The surface this nanobody covered on bacterial archease was formed by the end of a helix and the loops beside it. It offered a mixture of charged side chains, an exposed proline, phenylalanine rings and backbone groups available for hydrogen bonding.

Target sequence: MKKYEIFDHTADMGVRVFGRTVEEVFVNAAYALFDQWTDLRKVRKQISQEISIRGSDREDLLIRWLGELLFLGESRGFLFKEFTIRRLDSTSLRAIARGEIFDPSRHSFKTEIKAVTYHQVEVKEVDGKWEGRVIFDI

Starting nanobody: QVQLQESGGGLVQAGGSLRLSCAASGTLSNVRYMGWYRQAPGKERELVAGIFGSGYLVYADSVKSRFTISRDNAKNTVYLQMNSLKPEDTAVYYCAATFRRDPSTAYWGQGTQVTVSS

Predicted structure:
């Protein structure tokens, strides 16, 4: 099963995310964010960051999860390639993200991602599996 | 074309101080990252210190208590204050920068020599 696909959304980037569980949708959404942002083949798993998020519902949690990851990447230079969900319920998330700090001799950015938006965000079960939708402002 | 120019290198006695400067010129705007790297003969280039556009700082463990990186946002210039210098700090020091409008490209300076004598 593929992790995600891109779809056209005017000047923004639409991402459809797939998973066998809701946790896997969150993992694959995070993967999609960094896979679009940098070349993950050049990212090593040297460090880890523990991430805890609270939200009002599953869609809000997804946006806050991706927003925190974008913040860590944009503001502190973290490039993550692997994600482990430790706990996910309807209002909270605990996870570990693994990667390394940006190194200009090995890494570059492919696309500028300005924000993770709430526009058309969705997390739903489809035919016994899970799908997510998120729009990145680029 | 962006060009980076390092300055402030030289010969100094152990225990002394130097301040390196790196100025970016050209038509690109909004620095995403600027950093200092060093390379001693026969060794790989290694991180010394870096500063992200957000102000977040990174340092190599070997320099963390002795070196301070800072930035003049208006001039796209980064500084490295190097205190308590040791002979093992001897290297060519390079400035690197990346910019938001050219995200796939890292720019590197020509380097400035720092020599610390015992």
């Amino acid at each position: 099963m593929k992790k995600y696909e891109i779809f056209d959304h005017t000047a923004d980037m639409g991402v459809r995310v797939f998973g066998r569980t809701v946790e896997e949708v969150f993992v694959n959404a995070a993967y999609a964010l960094f896979d679009q942002w940098t070349d993950l083949r050049k990212v090593r798993k040297q460090i880890s960051q523990e991430i805890s998020i609270r939200g009002s519902d599953r869609e809000d949690l997804l946006i806050r999860w991706l927003g925190e990851l974008l913040f860590l990447g944009e503001s502190r230079g973290f490039l993550f390639k692997e994600f482990t969900i430790r706990r996910l319920d309807s209002t909270s998330l605990r996870a570990i993200a693994r990667g390394e700090i940006f190194d200009p001799s090995r890494h570059s950015f492919k696309t500028e991602i300005k924000a993770v938006t709430y526009h058309q965000v969705e997390v739903k079960e489809v035919d016994g599996k899970w799908e997510g939708r998120v729009i990145f402002d680029i | 074309q962006v060009q980076l120019q390092e300055s402030g290198g030289g010969l100094v006695q152990a225990g002394g101080s130097l301040r390196l400067s790196c100025a970016a010129s050209g038509t690109l705007s909004n620095v995403r990252y600027m950093g200092w790297y060093r390379q001693a003969p026969g060794k790989e280039r290694e991180l010394v210190a870096g500063i992200f556009g957000s102000g977040y700082l990174v340092y190599a463990d070997s320099v963390k208590s002795r070196f301070t990186i800072s930035r003049d946002n208006a001039k796209n210039t980064v500084y490295l204050q190097m205190n308590s210098l040791k002979p093992e700090d001897t290297a060519v020091y390079y400035c690197a920068a990346t910019f938001r409008r050219d995200p796939s490209t890292a720019y590197w300076g020509q380097g400035t020599q720092v020599t610390v004598s015992s």

Residues are numbered sequentially along each chain, not by an antibody scheme. Every structure and verdict here came from prediction, and no affinity was measured.

At the outset, the binder's CDR1 placed R32 in a salt bridge with target E74, and Y33 against target F102 and P104. In CDR2, F52, S54 and Y56 covered the target's S75 to G77 stretch. CDR3 paired R100 with target E74 and E112, while framework residues Y37 and W108 flanked target P104. Each design was built on, and compared with, the best sequence so far, called the template.

The first design carried A106T in CDR3. By the model's reckoning, it was a weaker binder than the template. Alanine had rested against target P104, and threonine did the same, so the added bulk and hydroxyl brought no new partner. The contacts did not explain the loss.

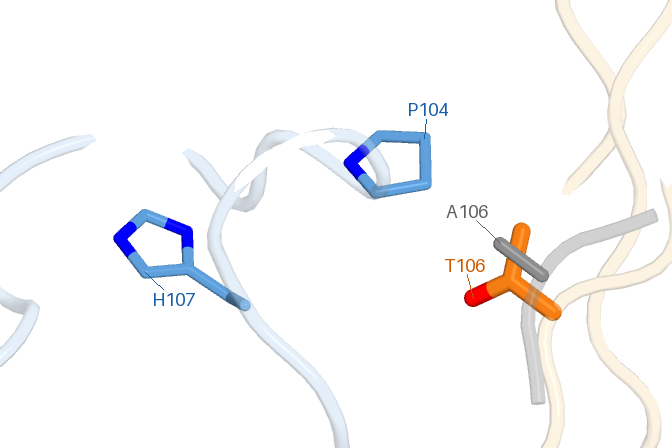
A106T near target P104 and H107, with the old side chain gray, the new one orange and target residues blue. Only one of the repeated predictions is pictured each time, with dashes for its possible hydrogen bonds; only those that persist from model to model count as bonds in the text.

Were the binder to take on D102S+A106T, both in CDR3, the predicted result would be a loss of binding. Neither aspartate nor serine at binder position 102 kept steady contact with the target, and T106 again lay against target P104. Removing the negative charge did not rescue the threonine variant.

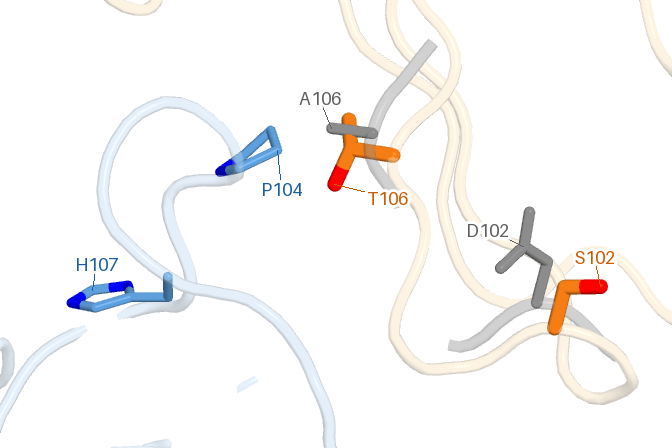
D102S+A106T, with target P104 and H107.

With S104G in CDR3, the modelled grip on the target neither tightened nor loosened. Serine had only grazed target S108 and F109, whereas glycine made a backbone hydrogen bond with F109. Glycine's flexibility may have allowed that approach, but a new bond did not amount to a net gain, and the template stayed unchanged.

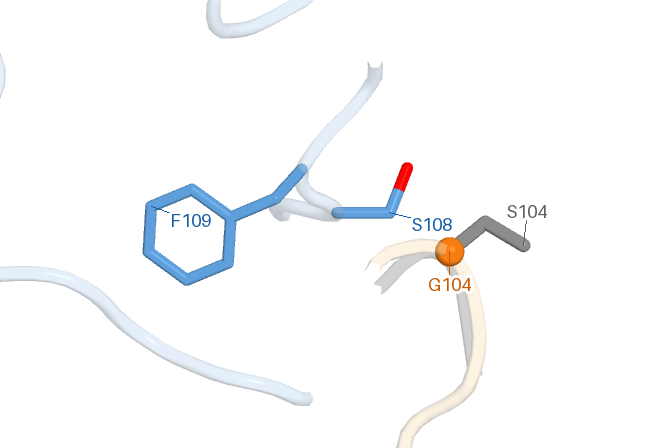
S104G beside target S108 and F109.

Should Y56K be adopted in CDR2, the model indicated, the target would be held far more weakly. Tyrosine had lain against target R76, and with lysine the binder could not be placed reliably. An aromatic face suits arginine's flat, positively charged end, so the substitution probably traded a favorable pairing for repulsion.

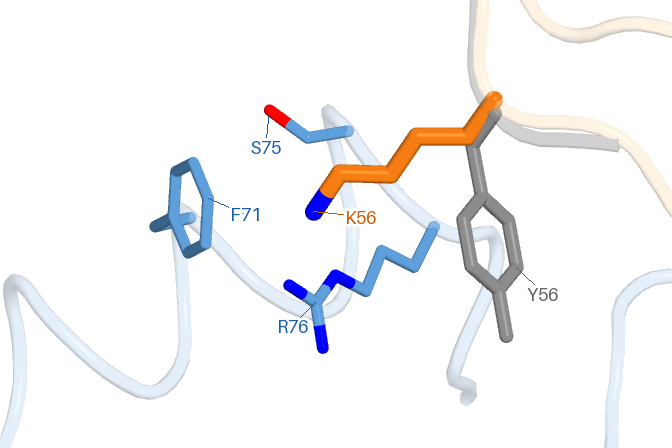
Y56K laid onto the template's pose, near target F71, S75 and R76.

R32Y+R101G+S104G appeared beneficial to binding in the prediction. In CDR1, R32 had formed a salt bridge with target E74 and touched F109. Tyrosine instead hydrogen-bonded to the backbone of target G73 and nestled against E74, F102 and F109, a setting suited to a ring with a polar tip.

In CDR3, R101 had lacked a steady partner, and its glycine replacement just brushed target E112. Binder G104 made only slight contact, and R100 lost its salt bridge to E112. The tyrosine was a plausible source of the gain, but no design isolated it. All three substitutions entered the template.

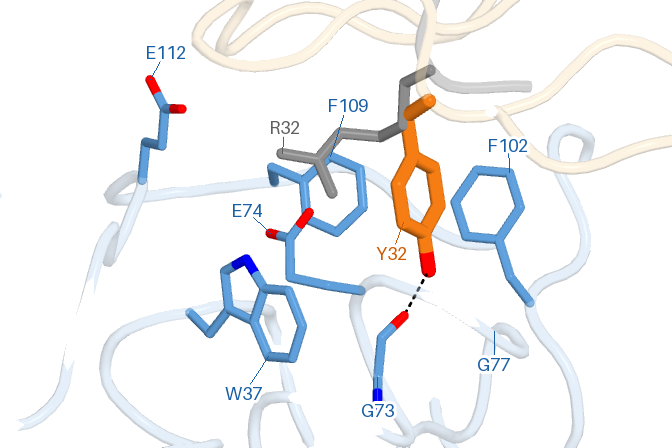
R32Y among target G73, E74, F102 and F109.

For Y33V+A96V, in CDR1 and CDR3, the model foresaw a weaker binder than the template. Y33 had spanned target F102 and P104, but valine reached only F102. Binder V96 touched target P104, as alanine had. Elsewhere, binder Y37 gained a hydrogen bond to target D103, while F52 lost target F102 and A106 lost target P104. Thinner coverage of this nonpolar patch may have outweighed the new bond.

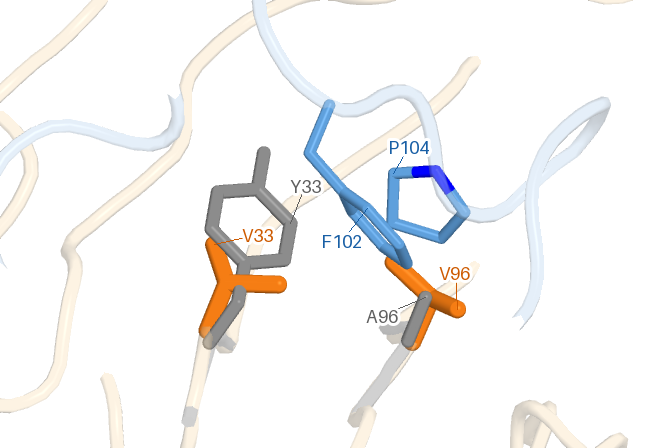
Y33V+A96V with target F102 and P104.

If the binder took on Y56L+G101E, the expected result was a large loss of binding. No trustworthy pose emerged, so the new contacts were unknown. Leucine removed the CDR2 ring from target R76, and glutamate put a negative charge in CDR3 where glycine had skirted the acidic target E112. Either could have been responsible.

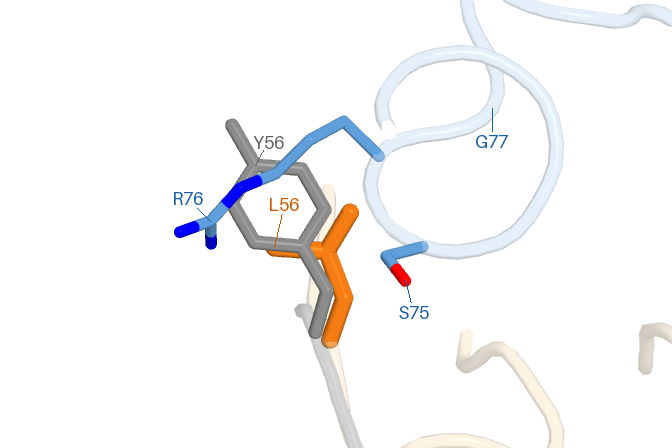
Y56L beside target S75, R76 and G77.

A106T was then tried on the current template, and the predicted grip tightened. Threonine touched target P104 more lightly than alanine had, but binder R100 settled against target E112 and binder G104 formed a backbone hydrogen bond with target F109. The benefit therefore seemed indirect, perhaps a shift in a CDR3 loop that now held two new glycines. A106T was kept, showing that a substitution can fare differently once its neighbors have changed.

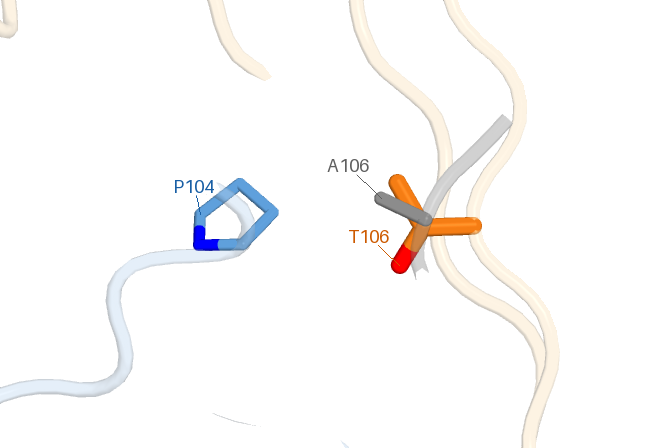
A106T next to target P104.

With Y56G+G104D adopted, the target was predicted to be held much more weakly, and the model found no dependable arrangement for the complex. Glycine at binder position 56 left no side chain to meet target R76. Aspartate at 104 added charge and restricted the backbone where glycine had bonded to target F109. Their effects could not be separated.

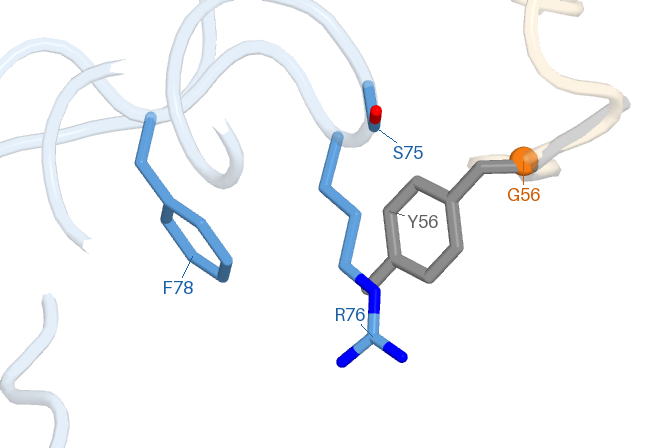
Y56G laid onto the template's pose, near target S75, R76 and F78.

Y56I+A96N appeared detrimental to modelled binding. Isoleucine kept the contact with target R76 and added S75, while asparagine pressed on target P104, which alanine had by now only skimmed. Binder G101 also gained a backbone hydrogen bond with target E112, and binder P103 met K110. More contact was evidently not enough. Isoleucine may have been a poor stand-in for the ring, or the polar amide may have sat badly against proline.

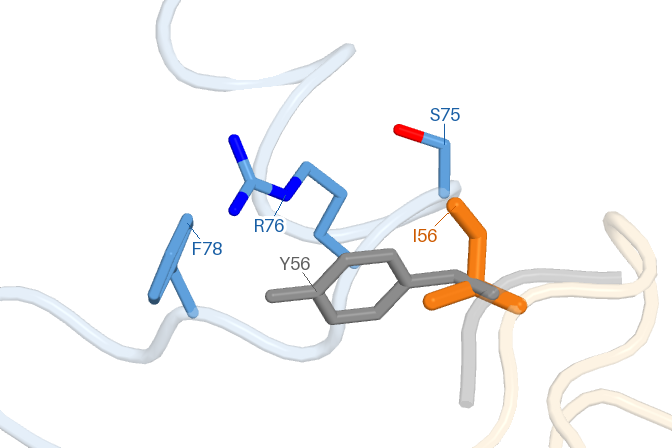
Y56I with target S75, R76 and F78.

The Y33F+F52Y variant was, by the model's estimate, a far weaker binder than the template, although it merely removed one hydroxyl and added another. Binder F33 kept target F102 but lost P104. F52 had touched target R76, G77, I101 and F102, whereas tyrosine met S75, R76 and G77, leaving the hydrophobic pair. Binder T106 gained contact with target P104, without making up the difference. Both rings seemed to have slipped, though neither substitution could be blamed alone.

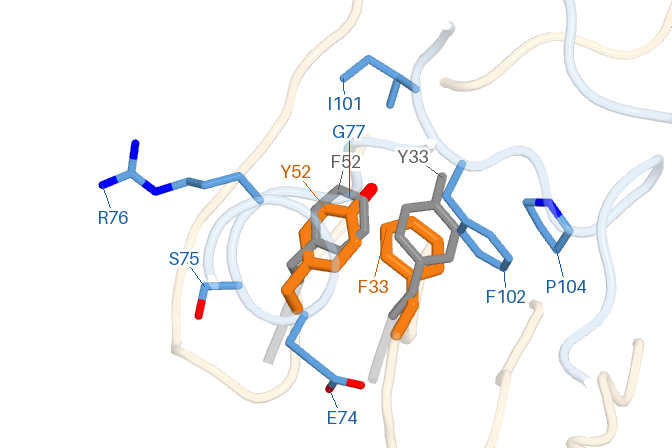
Y33F+F52Y near target S75, R76, G77, I101, F102 and P104.

Were the binder to acquire F52P+P103A, the computed result would be a steep loss of binding. The model could not settle on a pose. Proline removed the CDR2 ring that had linked the target's helix end to I101 and F102, and may also have distorted the binder's backbone. Alanine replaced a CDR3 proline that had only brushed target F109 and K110, making position 52 the likelier culprit.

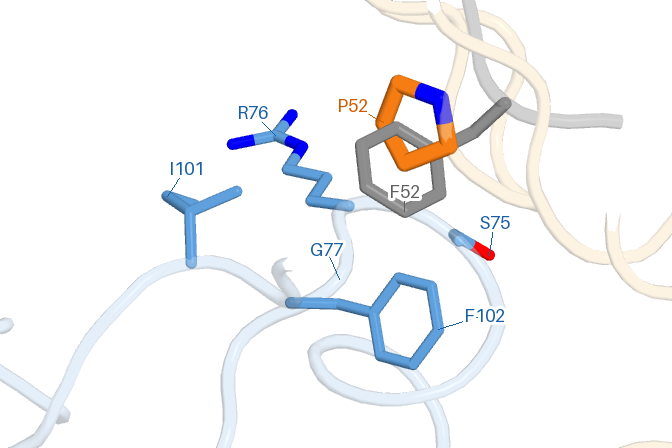
F52P laid onto the template's pose, near target R76, G77, I101 and F102.

With Y32D+F52L+R100W, the predicted grip loosened drastically, and the binder's position became uncertain. Every CDR lost a well-connected side chain. Aspartate put a negative charge where Y32 had lain against target E74, and leucine shortened the reach of F52. Tryptophan could not reproduce R100's salt bridge to E74, and brought a bulky ring to its place among target W37, F109 and E112. Any of these might have sufficed.

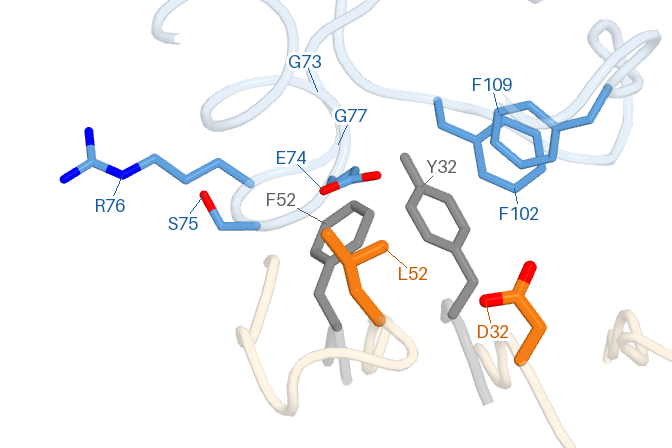
Y32D+F52L with target G73, E74, R76, G77, F102 and F109.

Should F52V be adopted alone, the calculation suggested, the target would be held more weakly. Valine still touched target R76 and G77 but fell short of I101 and F102. Binder R100 also lost its close fit against target E112, while framework Y37 gained a hydrogen bond to target D103 and contact with S105. This single substitution suggested that hydrophobic character at 52 was insufficient without phenylalanine's reach.

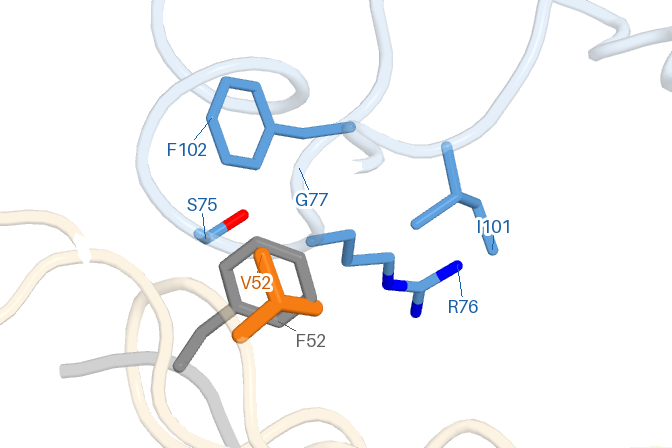
F52V near target R76, G77, I101 and F102.

V58I+D102S appeared favorable for predicted binding. In CDR2, isoleucine only grazed target I101, just as valine had. In CDR3, aspartate had hovered at the edge of target K110, T111 and E112, whereas serine hydrogen-bonded to the backbone of E112. A small neutral donor plausibly suited this acidic neighbor better than another carboxylate. Serine had found no steady partner on the starting template, however, and a contribution from V58I could not be excluded. Both were carried forward.

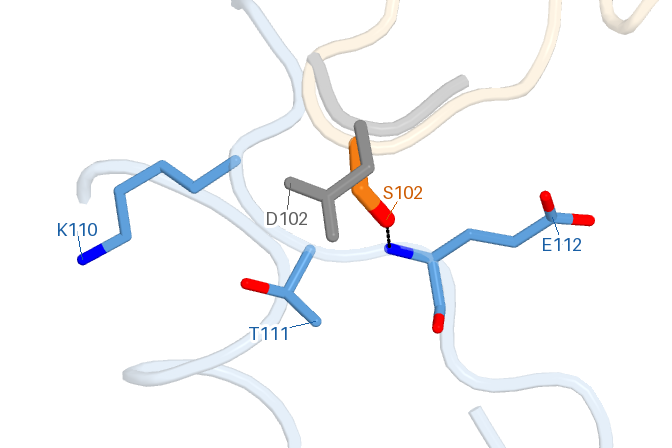
D102S beside target K110, T111 and E112.

The model rated Y32W+Y33P+G104L a much weaker binder than the template. Tryptophan retained target F102 and F109, but its hydrogen bond went to the backbone of E74 rather than G73. Binder P33 lost target P104, and binder L104 leaned on target F109 without glycine's backbone bond.

The wider interface shifted too. Binder E44 and R100 gained salt bridges to target R44 and E112, and I58 closed on target I101. Meanwhile, binder F52 lost target F102, T98 lost F109, and R100 fitted less snugly against E112. The added charge pairs apparently could not offset the disturbed core.

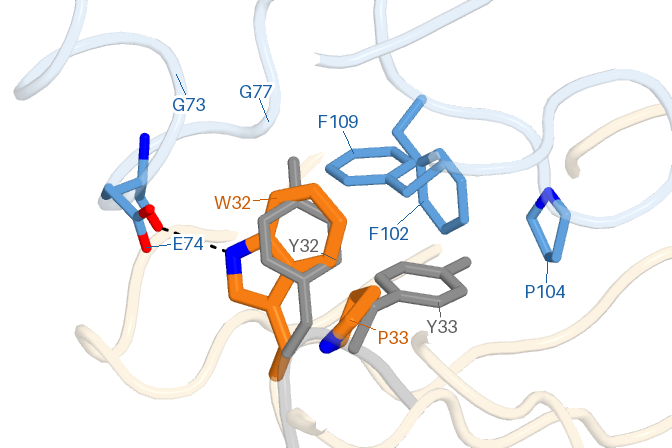
Y32W+Y33P among target G73, E74, F102, P104 and F109.

The best design overall carried R32Y+V58I+R101G+D102S+S104G+A106T. It was predicted to bind far better than the starting nanobody, with a confidently modelled interface.

Final sequence: QVQLQESGGGLVQAGGSLRLSCAASGTLSNVYYMGWYRQAPGKERELVAGIFGSGYLIYADSVKSRFTISRDNAKNTVYLQMNSLKPEDTAVYYCAATFRGSPGTTYWGQGTQVTVSS

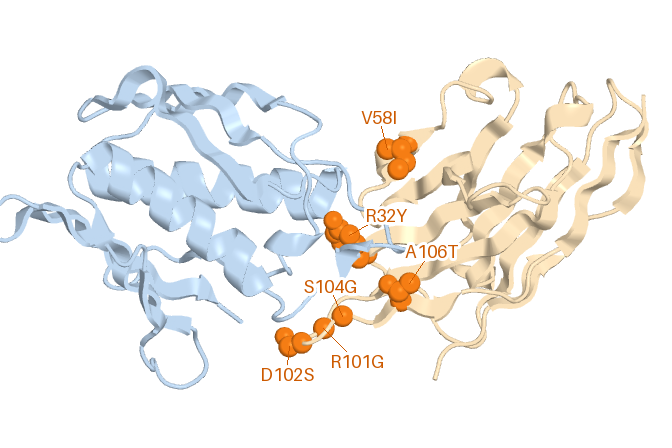
The final complex, with the target pale blue, the binder pale orange and the side chains that differ from the start as orange spheres.

The predictions favored a binder that covered the target's nonpolar residues with aromatic rings. Binder Y32 lay against target F102 and F109 while bonding to the G73 backbone, Y33 spanned F102 and P104, F52 reached from R76 to F102, and Y56 accompanied R76. Around them, binder Y37 and W108 enclosed target P104, S54 bonded to the S75 backbone, and R100 supplied a positive charge for E74.

Along the target's F109 to E112 stretch, the predictions favored small, uncharged residues that could hydrogen-bond to its backbone: glycine at binder positions 101 and 104, and serine at 102. Threonine at 106 helped only after the template had changed.

The modelled outcomes argued most directly against a lysine facing target R76 and against shrinking binder F52. From combined substitutions, they also cautioned against other replacements of Y33, F52 or Y56, acidic residues near target E74 and E112, and bulk or charge at binder position 104.